User: The target is a plasmid stabilization protein from Pasteurellaceae.

Target sequence: MAKPWVVTDKARKNIAKILDDVVEYTSHTETGIRLYNELVEKFNLIGMLPKCGKLRADQMGTREVFARSYRIVYQEFDDHIKILTVIHSRQFYPPRVKR

Starting antibody Fv, with the heavy chain (HC) and light chain (LC) each numbered sequentially: VH: QVQLQQSDAELVKPGASVKISCKASGYTFNDEVFHWAKQKPEQGLEWIGYILQAFEITKYNEKFKGKATLTADKSSSTAYMQLNSLTSEDSAVYFCKRDESDHWGQGTTLTVSS VL: DIQMTQSPASLSVSVGETVTITCRASENIKKGLAWYQQKQGKSPQLLVYAASKLADGVPSRFSGSGSGTQYSLKINSLQSEDFGSYYCQHSWSLPLTFGGGTRLEIK

Every structure and binding outcome discussed here is computed, not measured.

Characterise the effect of LC L94Y on binding to the target.

Reply: Unfavourable: predicted binding suffers. In CDR-L3, the leucine rests against target V23, H28 and T31 and shares a backbone hydrogen bond with H28. The tyrosine variant cannot be placed reliably, so its contacts offer no explanation. The starting design remains the template.

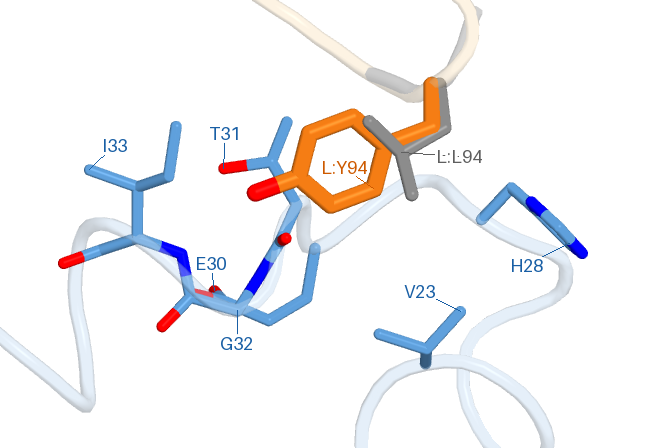
LC L94Y laid onto the earlier design's pose, with the old side chain gray, the new one orange and target residues, including V23, H28 and T31, blue. The close-ups each come from a single predicted structure, whose polar contacts are dashed; the text follows the consensus of the predictions, so the two can differ.

User: Which direction does binding move with HC Y50N?

Reply: Sharply downward, in the prediction. This CDR-H2 tyrosine lies against target T31 and I33 and hydrogen-bonds to the T31 backbone. With asparagine, no dependable binding arrangement emerges, perhaps because it lacks the ring's reach and surface.

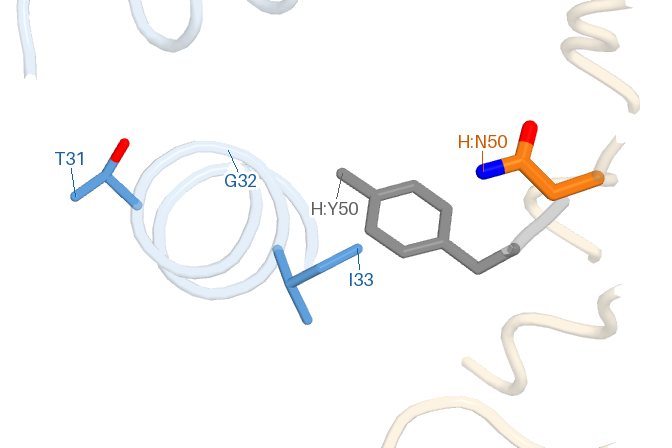
HC Y50N beside target T31, G32 and I33.

User: Is HC Y50T likely to be harmful to binding?

Reply: Yes, it is predicted to be harmful. Threonine keeps no stable hold on the target. LC W92 gains contact with target H28, but HC D99, HC E100 and LC S93 lose target I33, N37 and T29, respectively. Both short replacements seem unable to span the gap that tyrosine fills, so HC Y50 stays.

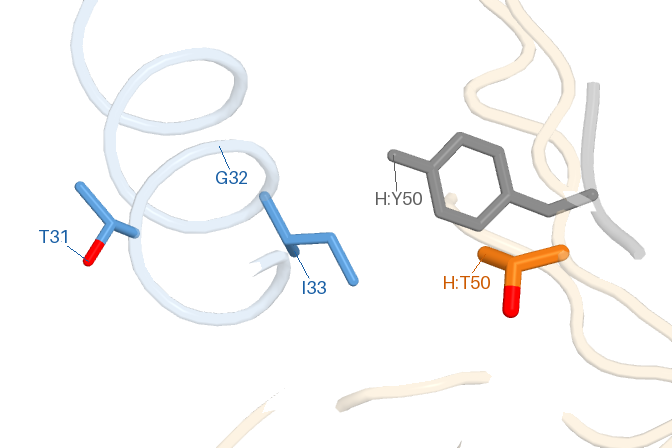
HC Y50T beside target T31, G32 and I33.

User: Characterise the effect of HC F55L.

Reply: Unfavourable: modelled binding weakens. Like phenylalanine, leucine at this CDR-H2 position meets the hydrophobic patch of target W5, V7, I15 and Y36, though it may fit less well. Farther away, LC S93 loses target T29, and LC L94 loses its backbone hydrogen bond with target H28. The template is unchanged.

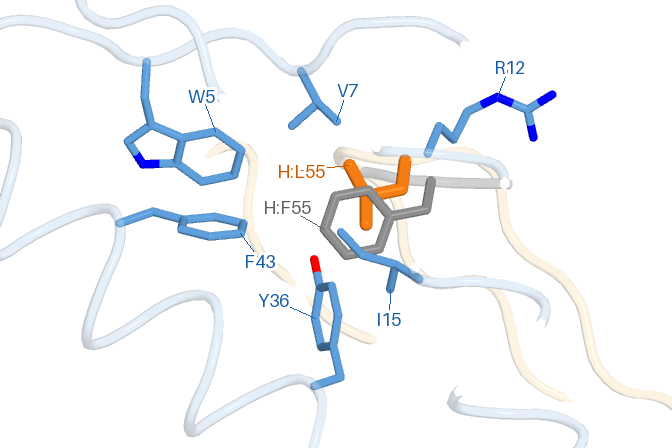
HC F55L among target W5, V7, I15 and Y36.

User: Which way does binding move with HC Q53V?

Reply: Strongly upward, by prediction, and this variant becomes the template. Glutamine and valine at this CDR-H2 position both only graze target Y36, and the backbone hydrogen bond between LC L94 and target H28 disappears, so the contacts do not explain the gain. A compact, beta-branched residue may help the loop hold a useful shape.

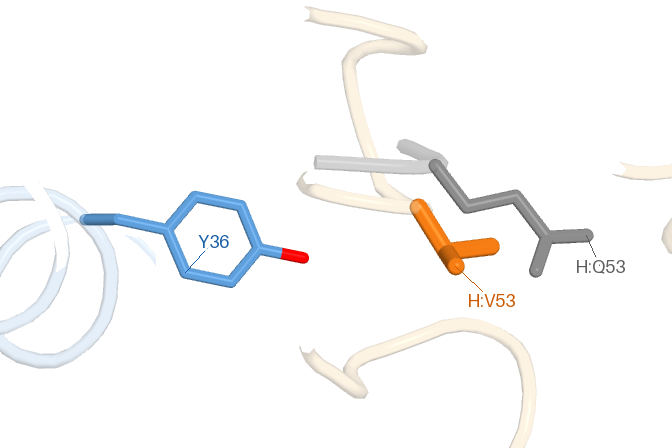
HC Q53V next to target Y36.

User: Are HC D99H and LC L94Y together likely to harm binding?

Reply: No, the pair is predicted to be beneficial, and both join the template. In CDR-H3, histidine keeps the aspartate's contact with target I33 and adds a hydrogen bond to target E30, while removing a negative charge near that acid. The LC tyrosine touches target V23 and T29, where leucine touches V23 and T31.

The LC S91 backbone now hydrogen-bonds with target T29, HC I57 trades target L19 for R12, and HC Y50 loses its contact with target I33 and its bond to T31. Neither mutation can take the credit alone, but LC L94Y by itself is unfavourable in the starting design, so context may matter.

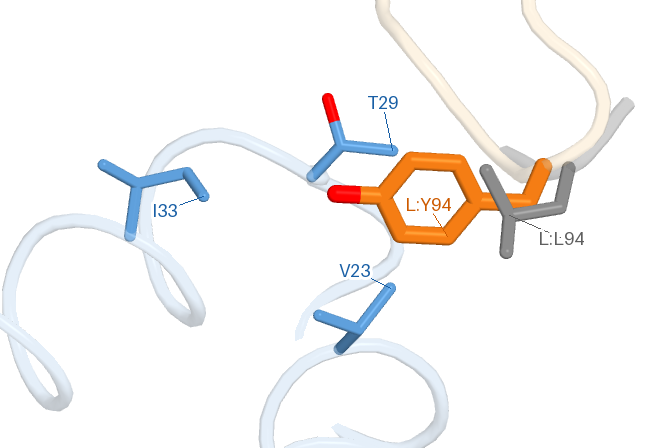
LC L94Y near target V23, T29 and I33, with the old binder laid onto the new pose.

User: Characterise the effect of HC V53W.

Reply: Very unfavourable: computed binding suffers badly. In the current template, the valine backbone hydrogen-bonds to target Y36. Tryptophan only brushes that residue, and the HC E32 backbone loses its bond to it too. The bulky ring plausibly disturbs the loops around target Y36. Valine, the smallest of the residues compared here, stays.

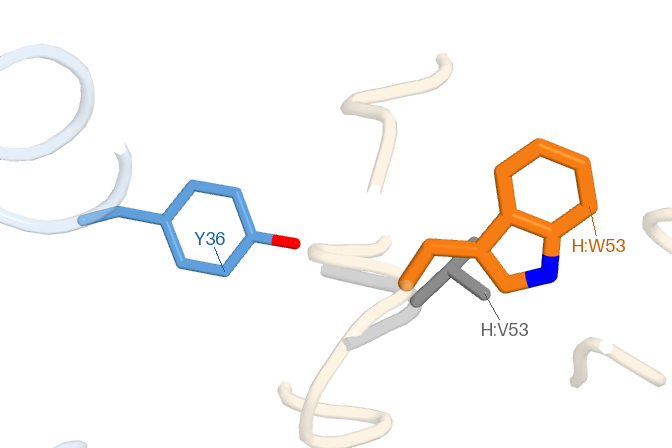
HC V53W next to target Y36.

User: Which direction does binding move with HC L52S plus HC F55L?

Reply: Steeply downward, as modelled. In the template's CDR-H2, HC L52 leans on target Y36, while HC F55 nestles among target W5, V7, I15, Y36, L39, V40 and F43 and bonds to R12 through its backbone. The variant has no trustworthy placement. Lost hydrophobic surface is a likely cause, though each mutation's share is unclear. Neither is kept.

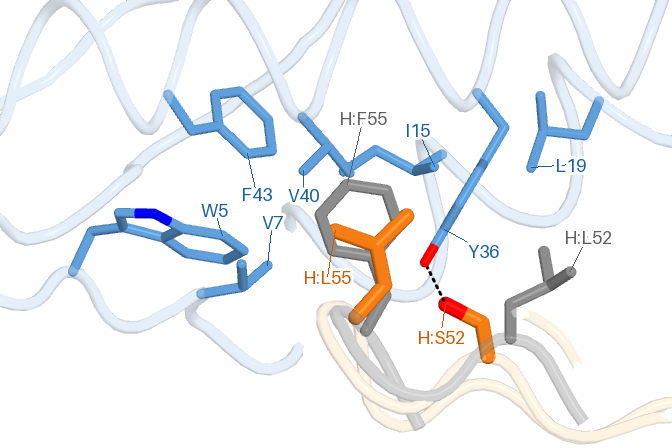
HC L52S and HC F55L with target W5, V7, I15, Y36 and F43.

User: Is HC D31N likely to be harmful?

Reply: No, it is expected to be roughly neutral. Either residue at this CDR-H1 position touches target V40 and hydrogen-bonds to target Y36 through its backbone. Neither interaction needs a charge, which may be why the similarly shaped amide serves as well. The template keeps aspartate.

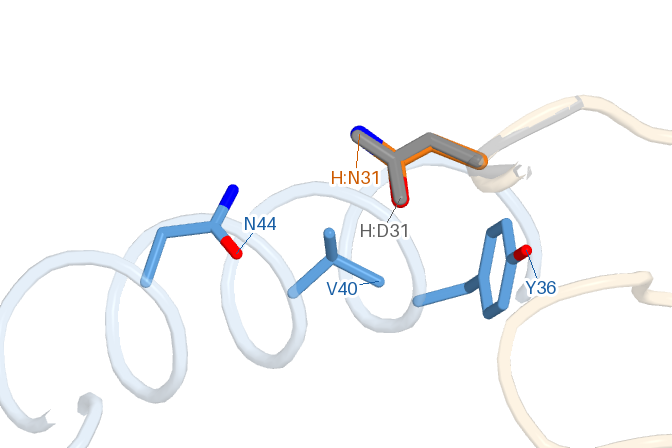
HC D31N near target Y36, V40 and N44.

User: Characterise the effect of HC I57M.

Reply: Strongly unfavourable: predicted binding falls a long way. Both side chains at this CDR-H2 position lie along target helix residues R12, I15 and A16. LC Y94 loses target V23, yet HC D31 gains a hydrogen bond to target N44, and HC Y50 and HC A54 reach target I33 and W5, respectively. These changes do not account for the drop. Isoleucine stays, and its greater rigidity may suit the helix surface.

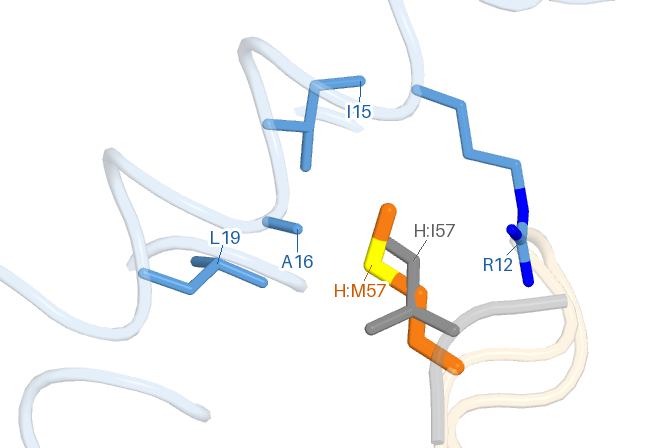
HC I57M against target R12, I15, A16 and L19.

User: Where does binding go with HC F55G?

Reply: Far downward, according to the prediction. Glycine removes the whole side chain that occupies the patch around target W5, V7, I15 and Y36, and the variant finds no convincing position on the target. An uncovered patch and a floppier loop could both contribute. Phenylalanine is retained.

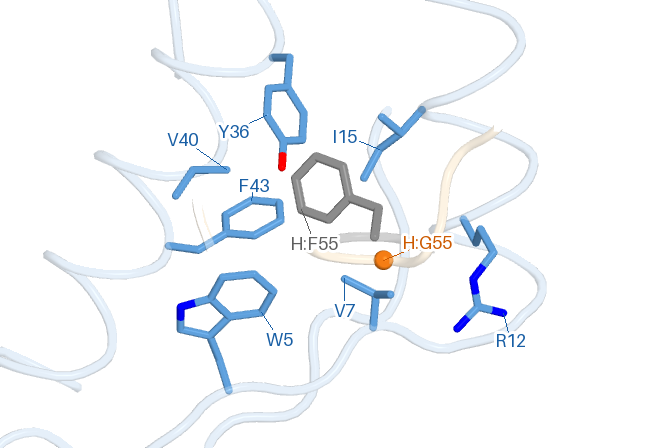
HC F55G laid onto the earlier design's pose, near target W5, V7, I15 and Y36.

User: Is LC W92K likely to hurt binding?

Reply: No, it is predicted to help, and it enters the template. The CDR-L3 tryptophan contacts target loop residues S27 and H28, with backbone hydrogen bonds to H28 and T29. Lysine keeps the S27 contact and the H28 bond. LC K30 in CDR-L1 now reaches target S27, while LC Y94 loses target V23. The contacts give no clear reason for the gain, but a flexible, charged residue may suit this polar loop better than a large ring.

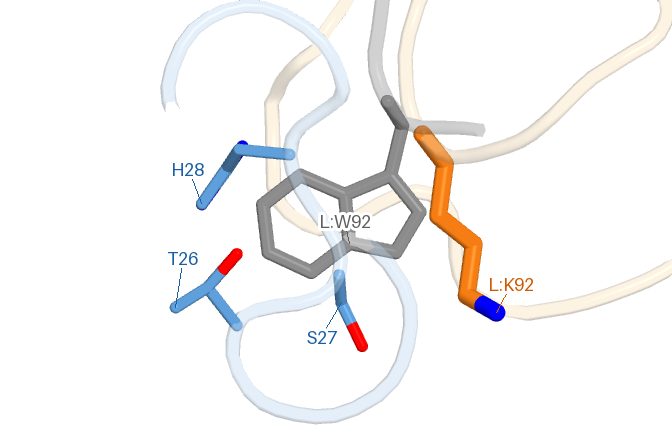
LC W92K beside target T26, S27 and H28.

User: Characterise the combined effect of HC A54Y and HC K59D.

Reply: Unfavourable: modelled binding declines. Both sit in CDR-H2. Tyrosine keeps alanine's contact and backbone hydrogen bond with target Y36 and also reaches target W5 and V40. Aspartate forfeits lysine's salt bridge with target D20 and may be repelled by that acid. HC D31 also loses its backbone bond to target Y36. Either mutation could be responsible, and neither is carried forward.

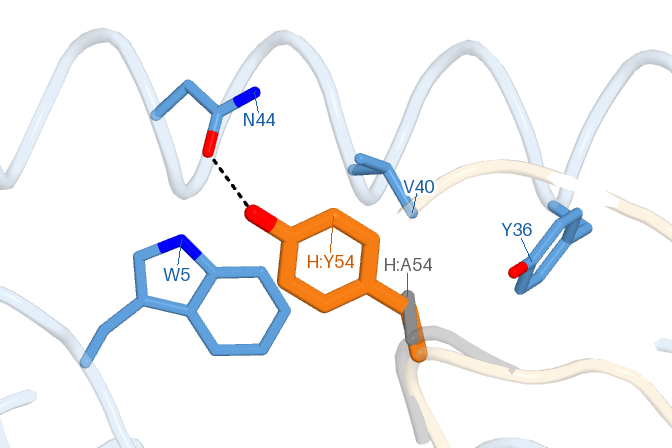
HC A54Y with target W5, Y36, V40 and N44.

User: Which direction does binding move with HC A54V?

Reply: Downward, in the model. Valine adds contacts with target W5 and V40 while keeping those with Y36, but the HC D31 backbone again loses its hydrogen bond to target Y36. Extra bulk here appears to cost more in the fit of the neighbouring loop than it earns in hydrophobic contact, so alanine stays.

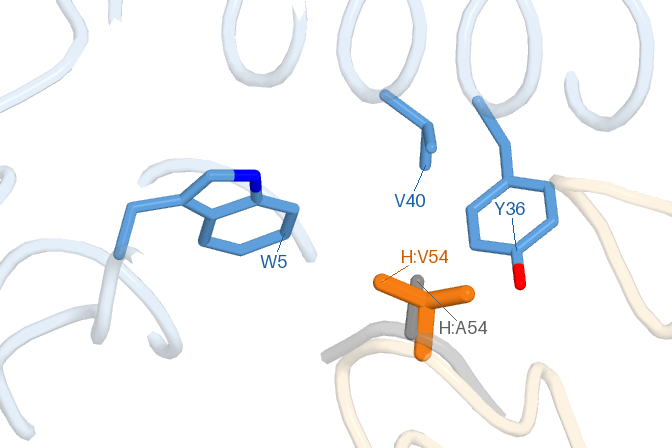
HC A54V with target W5, Y36 and V40.

User: Is HC H99N likely to be harmful?

Reply: No, predicted binding is about the same. Asparagine still rests on target I33 but lacks histidine's hydrogen bond to target E30, which suggests that this bond contributes little. The template keeps histidine.

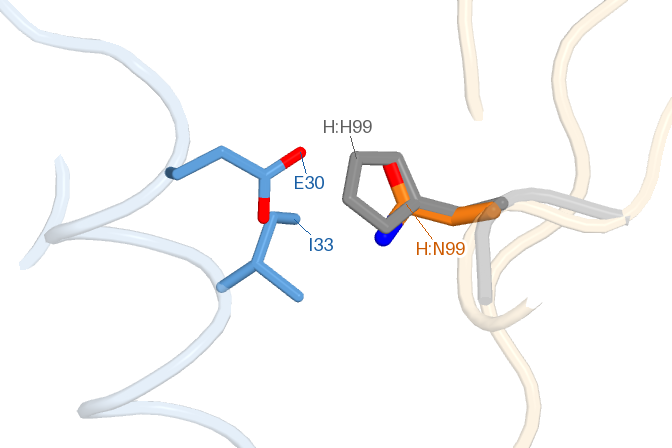
HC H99N near target E30 and I33.

User: Characterise the effect of HC A54I with LC L96T.

Reply: Unfavourable: computed binding suffers. Isoleucine touches target W5 as well as Y36, but loses alanine's backbone hydrogen bond to Y36, and those from HC E32 and HC V53 go too. In CDR-L3, threonine only skims target T29, which leucine sits against. The result fits crowding at HC position 54, although the LC mutation may contribute. Both are set aside.

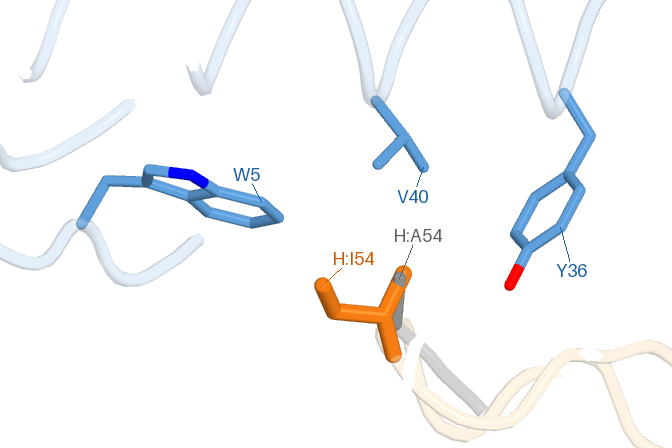
HC A54I with target W5, Y36 and V40.

User: Which way does binding move with HC F29S and HC F55I?

Reply: Nowhere much; the prediction stays about flat. HC position 29, in CDR-H1, has no lasting target contact with either residue. Isoleucine at HC position 55 keeps target W5, V7, I15 and Y36, but gives up L39, V40, F43 and the backbone bond to R12. HC A54 picks up target V40, and HC D31 touches target Y36 instead of hydrogen-bonding to it. A ring thus seems dispensable in this combination, although the two effects cannot be separated. The template is unchanged.

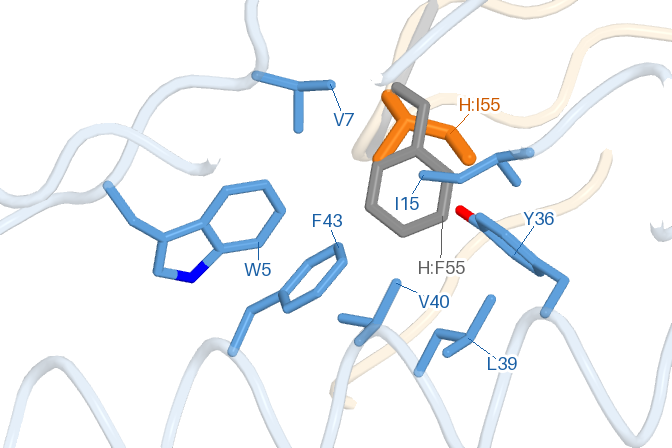
HC F55I among target W5, V7, I15, Y36, L39, V40 and F43.

User: Which design is best overall?

Reply: The template carrying HC Q53V, HC D99H, LC W92K and LC L94Y. It is predicted to bind far better than the starting design, and its interface is modelled with confidence.

Its sequence: VH: QVQLQQSDAELVKPGASVKISCKASGYTFNDEVFHWAKQKPEQGLEWIGYILVAFEITKYNEKFKGKATLTADKSSSTAYMQLNSLTSEDSAVYFCKRHESDHWGQGTTLTVSS VL: DIQMTQSPASLSVSVGETVTITCRASENIKKGLAWYQQKQGKSPQLLVYAASKLADGVPSRFSGSGSGTQYSLKINSLQSEDFGSYYCQHSKSYPLTFGGGTRLEIK

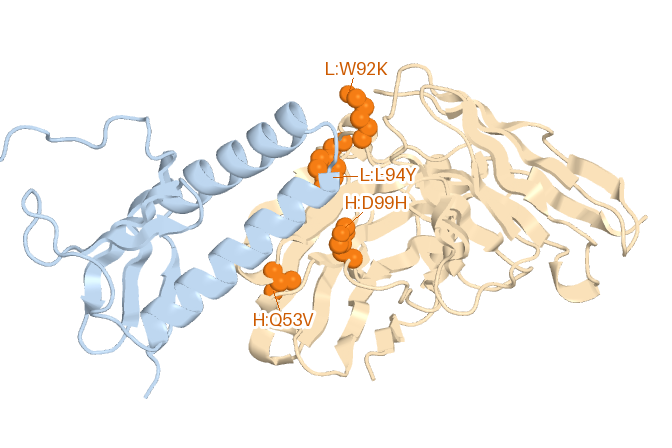
The whole final complex, with the target pale blue, the binder pale orange and the side chains that differ from the start as orange spheres.

User: What does this target want from a binder?

Reply: The predictions favour a closely fitted, hydrophobic CDR-H2. HC F55 covers the patch around target W5, V7, I15 and Y36. Isoleucine is tolerated there alongside HC F29S, whereas leucine does worse and glycine far worse. Around target Y36, they favour compact HC V53 and HC A54 beside HC L52, with backbone hydrogen bonds from CDR-H1 and CDR-H2. They also prefer tyrosine at HC position 50, by target I33, and isoleucine at HC position 57, along the target helix.

At the polar edges, the favoured design keeps HC K59 opposite target D20 and places LC K92 by target S27 and H28. LC S91, LC Y94 and LC L96 meet target T29, though that tyrosine is supported only in the company of HC V53 and HC H99. Asparagine is an acceptable alternative at HC position 31 or 99.

The predictions argue against short polar residues at HC position 50, added bulk at HC positions 53 and 54, methionine at HC position 57, and leaving the target's hydrophobic patch uncovered.